A nanobody against ribosome hibernation promoting factor

The surface this nanobody covers is the edge of a β-sheet and the helix beside it, on the ribosome hibernation promoting factor of Pseudomonadota. The sheet offers exposed backbone and a face bearing threonine, histidine and glutamate, while the helix is rich in lysine.

Target sequence: MQLSITGQQLEVTDSLRGYITEKMDRIERHFDHMVNAHFVLHVQKQIHEAEATLNAPGATIHANAKSGQMYAAIDTLIDKLDAQVRKYKEKQVDHHRSEGGMSANIEPLIESQEEA

Starting nanobody: AVQLQASGGGFVQPGGSLRLSCAASGFTDSTAVSGWFRQAPGKEREFVSAIIWSNGLTYYADSVKGRFTISRDNSKNTVYLQMNSLRAEDTATYYCARVEGDISIELDVADDYDVWGQGTQVTVSS

Modelled complex:
């Protein structure tokens, strides 16, 4: 898996890079189909944002998180990515049998396009 | 709340080009992802393209790679879809969508997008 980490308005320290790499190694260990992952870390006005895009065959997962501290933003981001990777993995296991009706989920939102 | 308005559809010959626009009113600094989806009659809505606002990275369905280009104009809060080398199979209603704020989505899953524009019709006549 190719992993890149970019900082916007901040220096990506070795400590931040190592933290992200360690967390992603754990995700990759139970999901080895990922092709690449790209993280962007950003600070403005004391808001720390972390975002990532994971590319895998048939899926591209994107998440972000904000916090007053960068490690907290990264922790939340990693939790979101882990949940999405698990969801993706479960879909791959069941994909051939999809039916039923639930494959669902590539189509249903078509019918619900309203926002509050 | 943000509202989206898609425009630029029309009739075109095979091999021709169209540029779709999706203008947002309201706020865009919180936008995380914009996407384009399309739906032909009797078929399911399918993913076309997405762009990540923070970094400008773009993603495409295999059926449109090399022919379509998504782009954004931050100053106008607008996302574009340039469609080249159009084919009859590209005939569909095209919808733009966005997701704002603190998110976790699969880019090609329509259910993960929160805000949708009205569709604009693209017809490629043979």
């Amino acid at each position: 898996m190719q992993l890149s980490i970019t900082g916007q308005q901040l220096e990506v320290t070795d400590s931040l890079r190592g933290y992200i790499t360690e967390k992603m190694d754990r995700i990759e260990r139970h999901f080895d189909h990922m092709v690449n992952a790209h993280f962007v870390l950003h600070v403005q006005k004391q808001i720390h944002e972390a975002e990532a895009t994971l590319n895998a065959p048939g899926a591209t997962i994107h998440a972000n998180a904000k916090s007053g501290q960068m490690y907290a933003a990264i922790d939340t981001l990693i939790d979101k990515l882990d949940a999405q990777v698990r969801k993706y993995k479960e879909k791959q296991v069941d994909h051939h049998r999809s039916e039923g009706g639930m494959s669902a989920n590539i189509e249903p939102l078509i019918e619900s396009q309203e926002e509050a | 709340a943000v509202q989206l308005q898609a425009s630029g559809g029309g009739f075109v010959q095979p091999g021709g080009s169209l540029r779709l626009s999706c203008a947002a009113s309201g706020f865009t600094d919180s936008t995380a992802v914009s996407g384009w989806f399309r739906q032909a009659p009797g078929k399911e809505r399918e993913f076309v393209s997405a762009i990540i606002w923070s970094n400008g990275l773009t993603y495409y369905a295999d059926s449109v790679k090399g022919r379509f280009t998504i782009s954004r104009d931050n100053s106008k809060n607008t996302v574009y879809l340039q469609m080249n080398s159009l084919r009859a199979e590209d005939t569909a209603t095209y919808y733009c969508a966005r997701v704002e704020g603190d998110i976790s989505i699969e880019l090609d899953v329509a259910d993960d997008y929160d805000v949708w524009g009205q569709g604009t019709q693209v017809t490629v006549s043979s």

Every structure here is computed, and every verdict on binding is a prediction drawn from the modelled interface, not a measurement. Residues are numbered sequentially along each chain, without an antibody numbering scheme.

In the starting design, the binder's CDR3 runs along the sheet edge, where Ile103, Ile105 and Leu107 pair their backbones with target Asn64, His62 and Thr60. Between them, binder Asp102, Ser104 and Glu106 reach Lys80, Gln84 and Lys91 on the target helix. CDR2 lies over the sheet face. Each trial alters the template, meaning the best design so far, and is judged against it.

Trial 1. The variant with Leu57Asn and Leu107Gln is predicted to be a severely compromised binder. In the template, Leu57 of CDR2 only grazes target His38, whereas Leu107 of CDR3 rests against target Thr60 and His62. The variant cannot be placed reliably on the target. Losing nonpolar packing at 107 is a plausible cause, although the two substitutions are not separated.

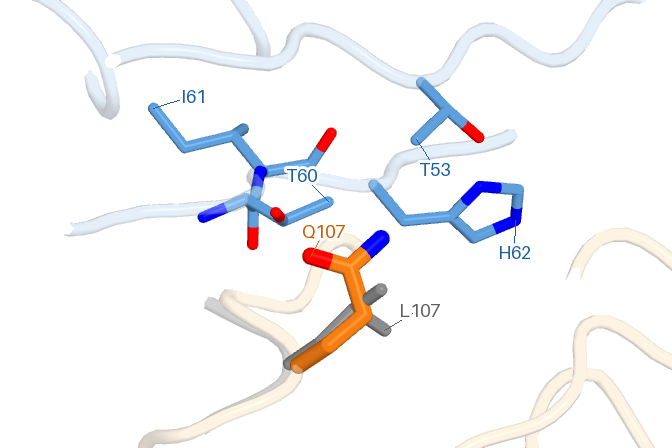
Leu107Gln, overlaid on the template's pose near target Thr60 and His62, with the old side chain gray, the new one orange and target residues blue. In every panel, a dashed line is a polar contact in that particular model; the text follows the consensus of the predictions, so the two can differ.

Trial 2. Incorporating Leu107Pro and Asp111Leu, both in CDR3, is expected to reduce affinity sharply. Binder Asp111 has no stable partner on the target, but Leu107 is hydrogen-bonded to the backbone of target Thr60. No dependable pose emerges. Proline lacks an amide hydrogen and restricts the chain, so it may disrupt the strand pairing, though the change at 111 could also contribute.

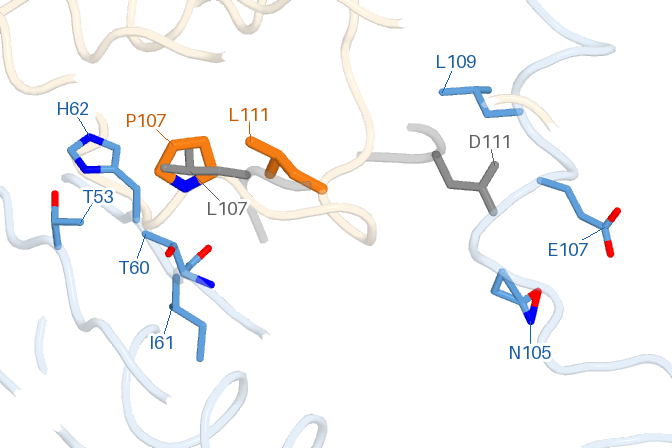
Leu107Pro and Asp111Leu, overlaid on the template's pose, with target Thr60, His62, Glu107 and Leu109.

Trial 3. For Val33Leu, the predicted binding outlook is neutral. Val33 in CDR1 lies against target His62, while the longer leucine merely brushes target Thr60. The pose shifts, and binder Ser104 moves its packing from target Lys80 to Gln84. The valine's contact appears dispensable, but its replacement offers no advantage and the template stays.

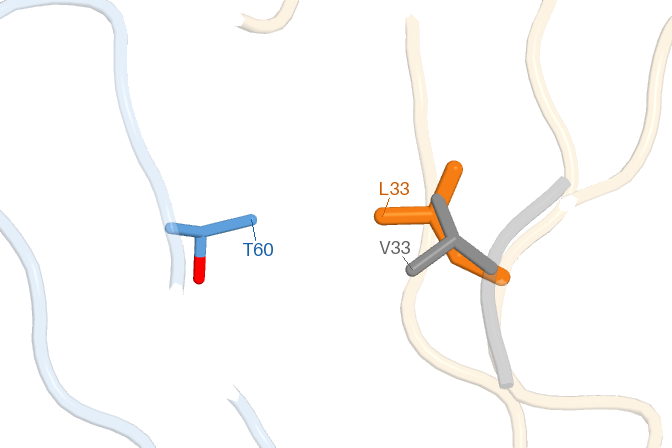
Val33Leu beside target Thr60, with the template superposed on the new pose.

Trial 4. Per the model, Ile103Ser probably enhances recognition of the target. Serine gives up the isoleucine's packing on target His62 but keeps the backbone hydrogen bonds to Asn64. As the binder resettles, its Ser54 backbone bonds to target Gln8 and its Tyr59 to target Asn55, while its Asp102 loses the salt bridge to target Lys80. The benefit may come from this repositioning more than from serine itself. The variant becomes the template.

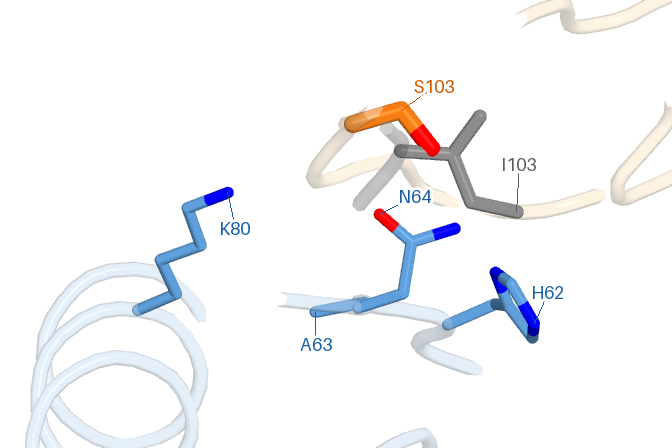
Ile103Ser with target His62, Ala63, Asn64 and Lys80.

Trial 5. Ser54Gly in the binder gives a predicted poorer binder than the template. Ser54 in CDR2 hydrogen-bonds to target Glu51 and, through its backbone, to Gln8; glycine hardly reaches either. In the shifted pose, binder Tyr59 loses its bond to target Asn55, although the Asp102 salt bridge returns. A hydroxyl is a good donor to a carboxylate, and its removal probably explains the decline.

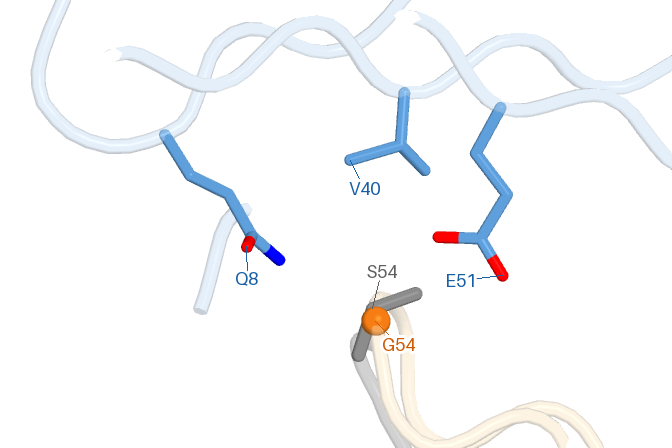
Ser54Gly with target Gln8, Val40 and Glu51.

Trial 6. The complex between the target and the Glu106Asp variant is modelled as less tight than the template's. Glu106 in CDR3 forms a salt bridge with target Lys91. Aspartate, one methylene shorter, instead pairs with target Arg97, contacts Ala59 and bonds to the Thr60 backbone. The pose moves, and binder Leu57, Tyr59 and Ser104 lose interactions with target His38, Asn55 and Gln84, respectively. Reach seems to matter here as well as charge.

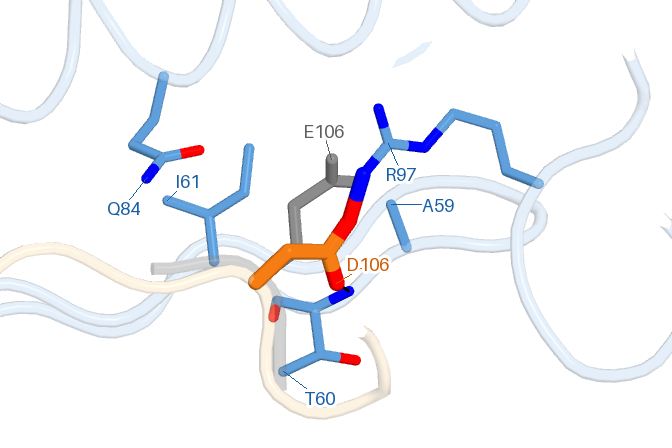
Glu106Asp with target Ala59, Thr60, Gln84 and Arg97, the template superposed on the new pose.

Trial 7. The variant carrying Ser54Gly and Leu57Ile behaves in the model as a compromised binder. Glycine again forfeits the bonds to target Gln8 and Glu51. Binder Leu57, which in this template packs against target His38, gives way to an isoleucine that only skims target Asn55. The other contact changes echo trial 5, so the glycine may be enough to account for the result.

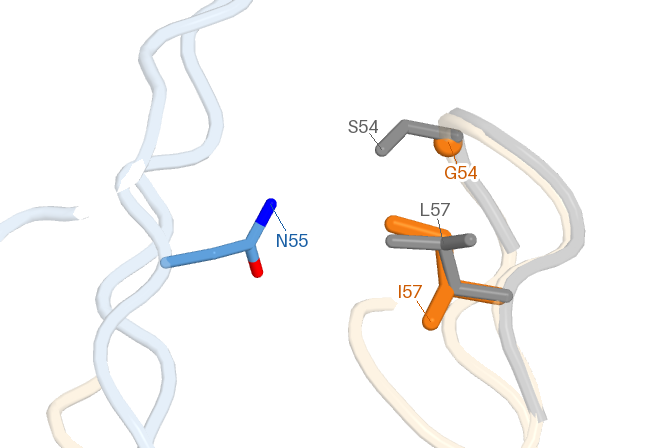
Ser54Gly and Leu57Ile with target Asn55, the template superposed on the new pose.

Trial 8. Incorporating Ile52Arg is predicted to reduce affinity greatly. Ile52 in CDR2 sits against the ring of target His62, and with arginine there the binder finds no convincing placement. This lone substitution suggests that a long, charged side chain is hard to accommodate where a compact hydrocarbon covers the sheet.

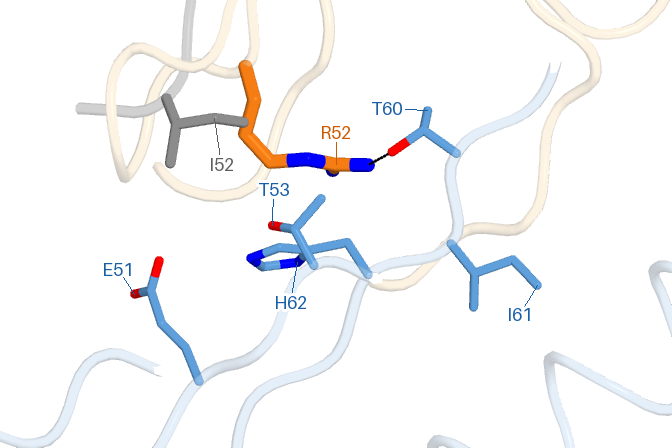
Ile52Arg with target Glu51, Thr53, Thr60 and His62.

Trial 9. For Ser103Thr, the computed binding outlook is strongly negative. Binder Ser103 holds target Asn64 through its backbone, which threonine could in principle do equally well, yet the variant has no trustworthy pose. The template's contacts do not explain so large a response to one added methyl group.

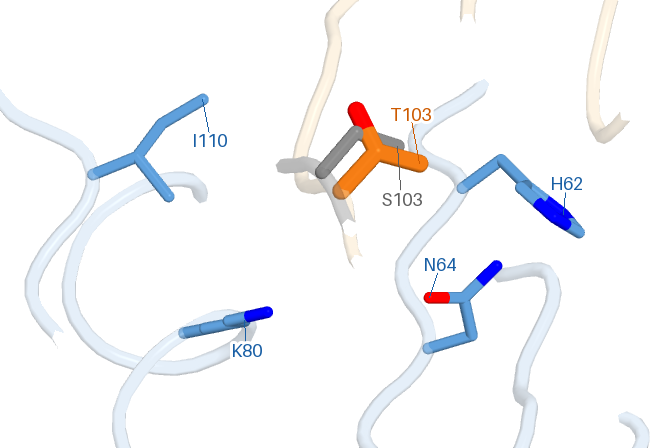
Ser103Thr with target His62, Asn64, Lys80 and Ile110.

Trial 10. Per the model, Ile52Ser with Leu107Thr probably impairs recognition severely. The template's Ile52 and Leu107 cover target His62 and Thr60, respectively, and both become smaller and polar. The resulting complex is too uncertain to read. Lost hydrophobic packing would fit the earlier trials at these positions, but the cost cannot be divided between them.

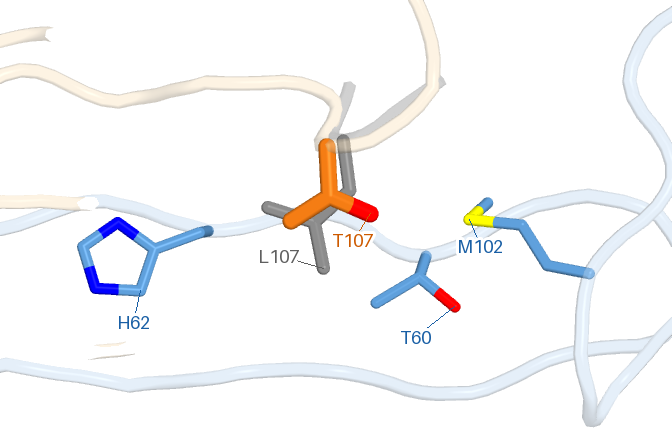
Leu107Thr, overlaid on the template's pose, with target Thr60, His62 and Met102.

Trial 11. Ser54Asn and Gly101Val together yield what is expected to be a far poorer binder than the template. Binder Ser54 bonds to target Gln8 and Glu51, and the backbone of Gly101 in CDR3 bonds to target Asn64. No reliable arrangement is found for the variant. Asparagine may fit the serine's site badly, or valine may exclude a loop conformation open to glycine.

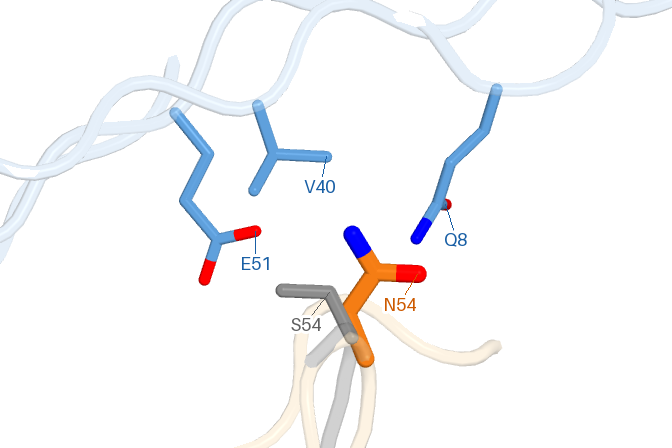
Ser54Asn, overlaid on the template's pose, with target Gln8, Val40 and Glu51.

Trial 12. The complex with the Tyr59Pro and Asp108Gly variant is predicted to be tighter than the template's. Tyr59 in CDR2 covers target Thr53, Asn55 and Thr60, whereas proline only grazes Thr60 and Leu109. Asp108 in CDR3 has no lasting contact, and glycine just reaches target Met102. In the new pose, binder Asn55 bonds to target Thr53, binder Ile105 packs against target His62, and binder Leu57 trades target His38 for Leu109; the bond to target Gln8 is lost. The gain may therefore be indirect, and neither substitution can be credited alone. Both enter the template.

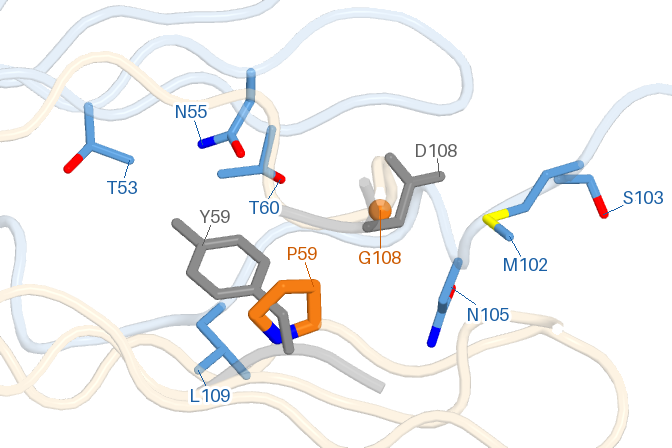
Tyr59Pro and Asp108Gly with target Thr53, Asn55, Thr60, Met102 and Leu109.

Trial 13. Variant Ser103Thr, made on this new template, behaves in the model as an equivalent binder. Threonine keeps the serine's backbone bonds to target Asn64, and a shift brings binder Asp102 against target Lys66. The template is unchanged. The contrast with trial 9 suggests that tolerance at 103 depends on the rest of the binder.

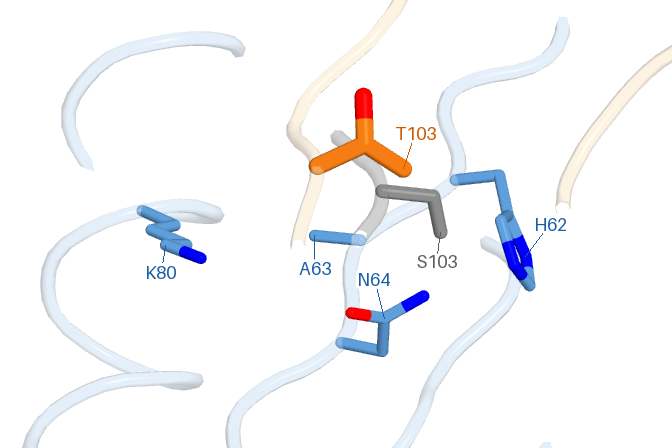
Ser103Thr with target His62, Ala63, Asn64 and Lys80.

Trial 14. Incorporating Thr58Asn and Ser103Ile is expected to boost affinity. Thr58 in CDR2 lightly touches target Leu109, and asparagine has no steady partner. The returning Ile103 keeps the backbone bonds and adds packing against target His62 and Asn64. Binder Asp102 regains its salt bridge to target Lys80, while binder Leu57 loses its packing on target Leu109. The contacts point toward isoleucine, but it is not tested alone here, and serine was preferred in trial 4. Both substitutions are carried forward.

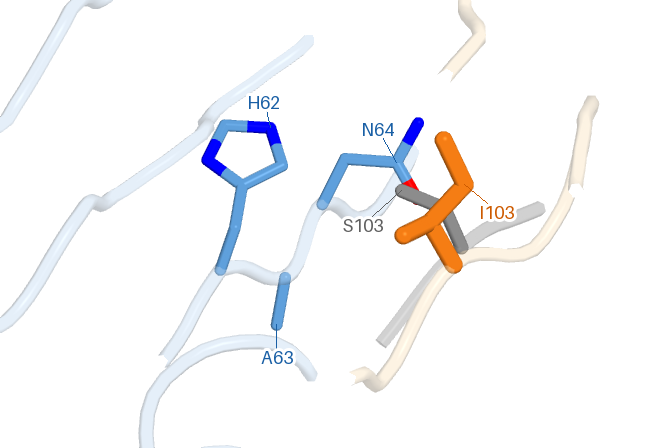
Ser103Ile with target His62, Ala63 and Asn64.

Trial 15. For Ile105Tyr with Leu107Ser, the predicted binding outlook is strongly negative. Binder Ile105 and Leu107 supply both backbone pairing and side-chain packing, to target His62 and Thr60 respectively. The variant settles into no credible pose. Tyrosine may crowd the sheet edge, serine may leave it uncovered, or both.

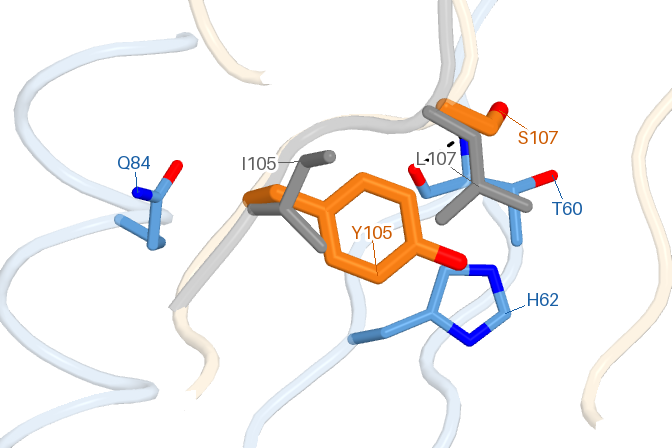
Ile105Tyr and Leu107Ser with target Thr60, His62 and Gln84.

Trial 16. Per the model, Asn55Val with Glu106Val probably impairs recognition greatly. Binder Asn55 in CDR2 now only brushes target Thr53, and valine is similarly peripheral near target Val40. Binder Glu106 lies against target Ala59 and Ile61 and bridges to Lys91, whereas the short, uncharged valine makes only glancing contacts. Target His62 also loses binder Ile105 as a packing partner and gains Val33. The missing salt bridge is a likely contributor, in keeping with trial 6.

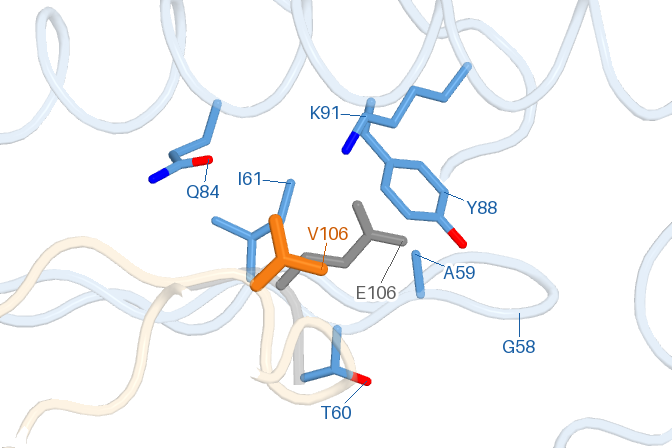
Glu106Val with target Ala59, Ile61, Gln84 and Lys91.

Trial 17. Thr31Ala and Ile103Arg in the binder are predicted to make it far poorer than the template. Thr31 in CDR1 has only faint contact with target Glu49 and Asn64, and alanine has none that persists. Arg103 loses both the isoleucine's packing and its backbone bonds to target Asn64. As the pose shifts, binder Gly101 also releases that residue, and new contacts by binder Asp102 and Ser104 apparently do not compensate. A bulky cation near target Lys80 may displace the loop, although arginine is not tested alone.

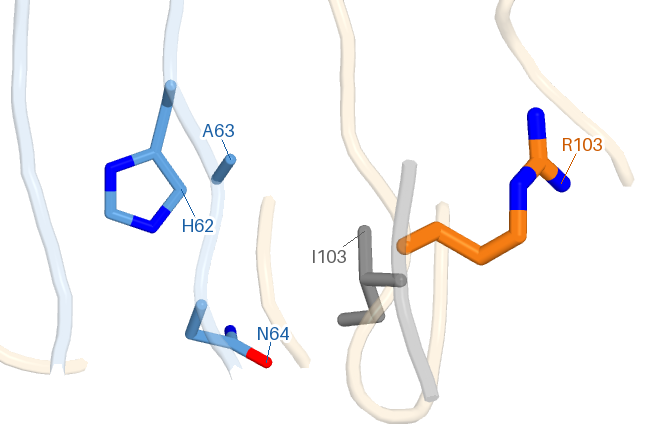
Ile103Arg with target His62, Ala63 and Asn64.

The best design overall is that of trial 14, which has a confidently modelled interface and is predicted to bind far better than the start. It differs by Thr58Asn, Tyr59Pro and Asp108Gly, position 103 having returned to isoleucine.

Final nanobody: AVQLQASGGGFVQPGGSLRLSCAASGFTDSTAVSGWFRQAPGKEREFVSAIIWSNGLNPYADSVKGRFTISRDNSKNTVYLQMNSLRAEDTATYYCARVEGDISIELGVADDYDVWGQGTQVTVSS

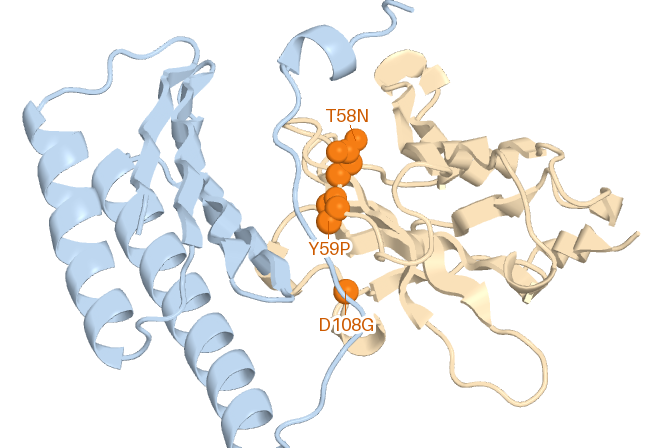
The whole final complex, with the target pale blue, the binder pale orange and the side chains that differ from the start as orange spheres.

Against this target, the predictions favor a CDR3 that extends the sheet, pairing binder positions 103, 105 and 107 with target Asn64, His62 and Thr60, supported by the backbone of binder Gly101. They favor aliphatic side chains at binder 52, 105 and 107 to cover the histidine and threonine. Position 103 can be isoleucine or serine, depending on its surroundings, while threonine is tolerated in only one of the backgrounds tried.

Around this core, the favored binder offers a serine at 54 to target Glu51, another at 104 to target Gln84, and a glutamate at 106 long enough to reach target Lys91. In the final model, its Asp29, Asp102 and Asp112 also meet target Lys66, Lys80 and Lys87, though no trial varies them. Proline at 59 and glycine at 108 are favored as a pair. The predictions argue against arginine at 52, glycine at 54 and a shortened side chain at 106. On the evidence of combined substitutions only, they also disfavor polar residues or proline at 107, tyrosine at 105, valine at 101 and arginine at 103.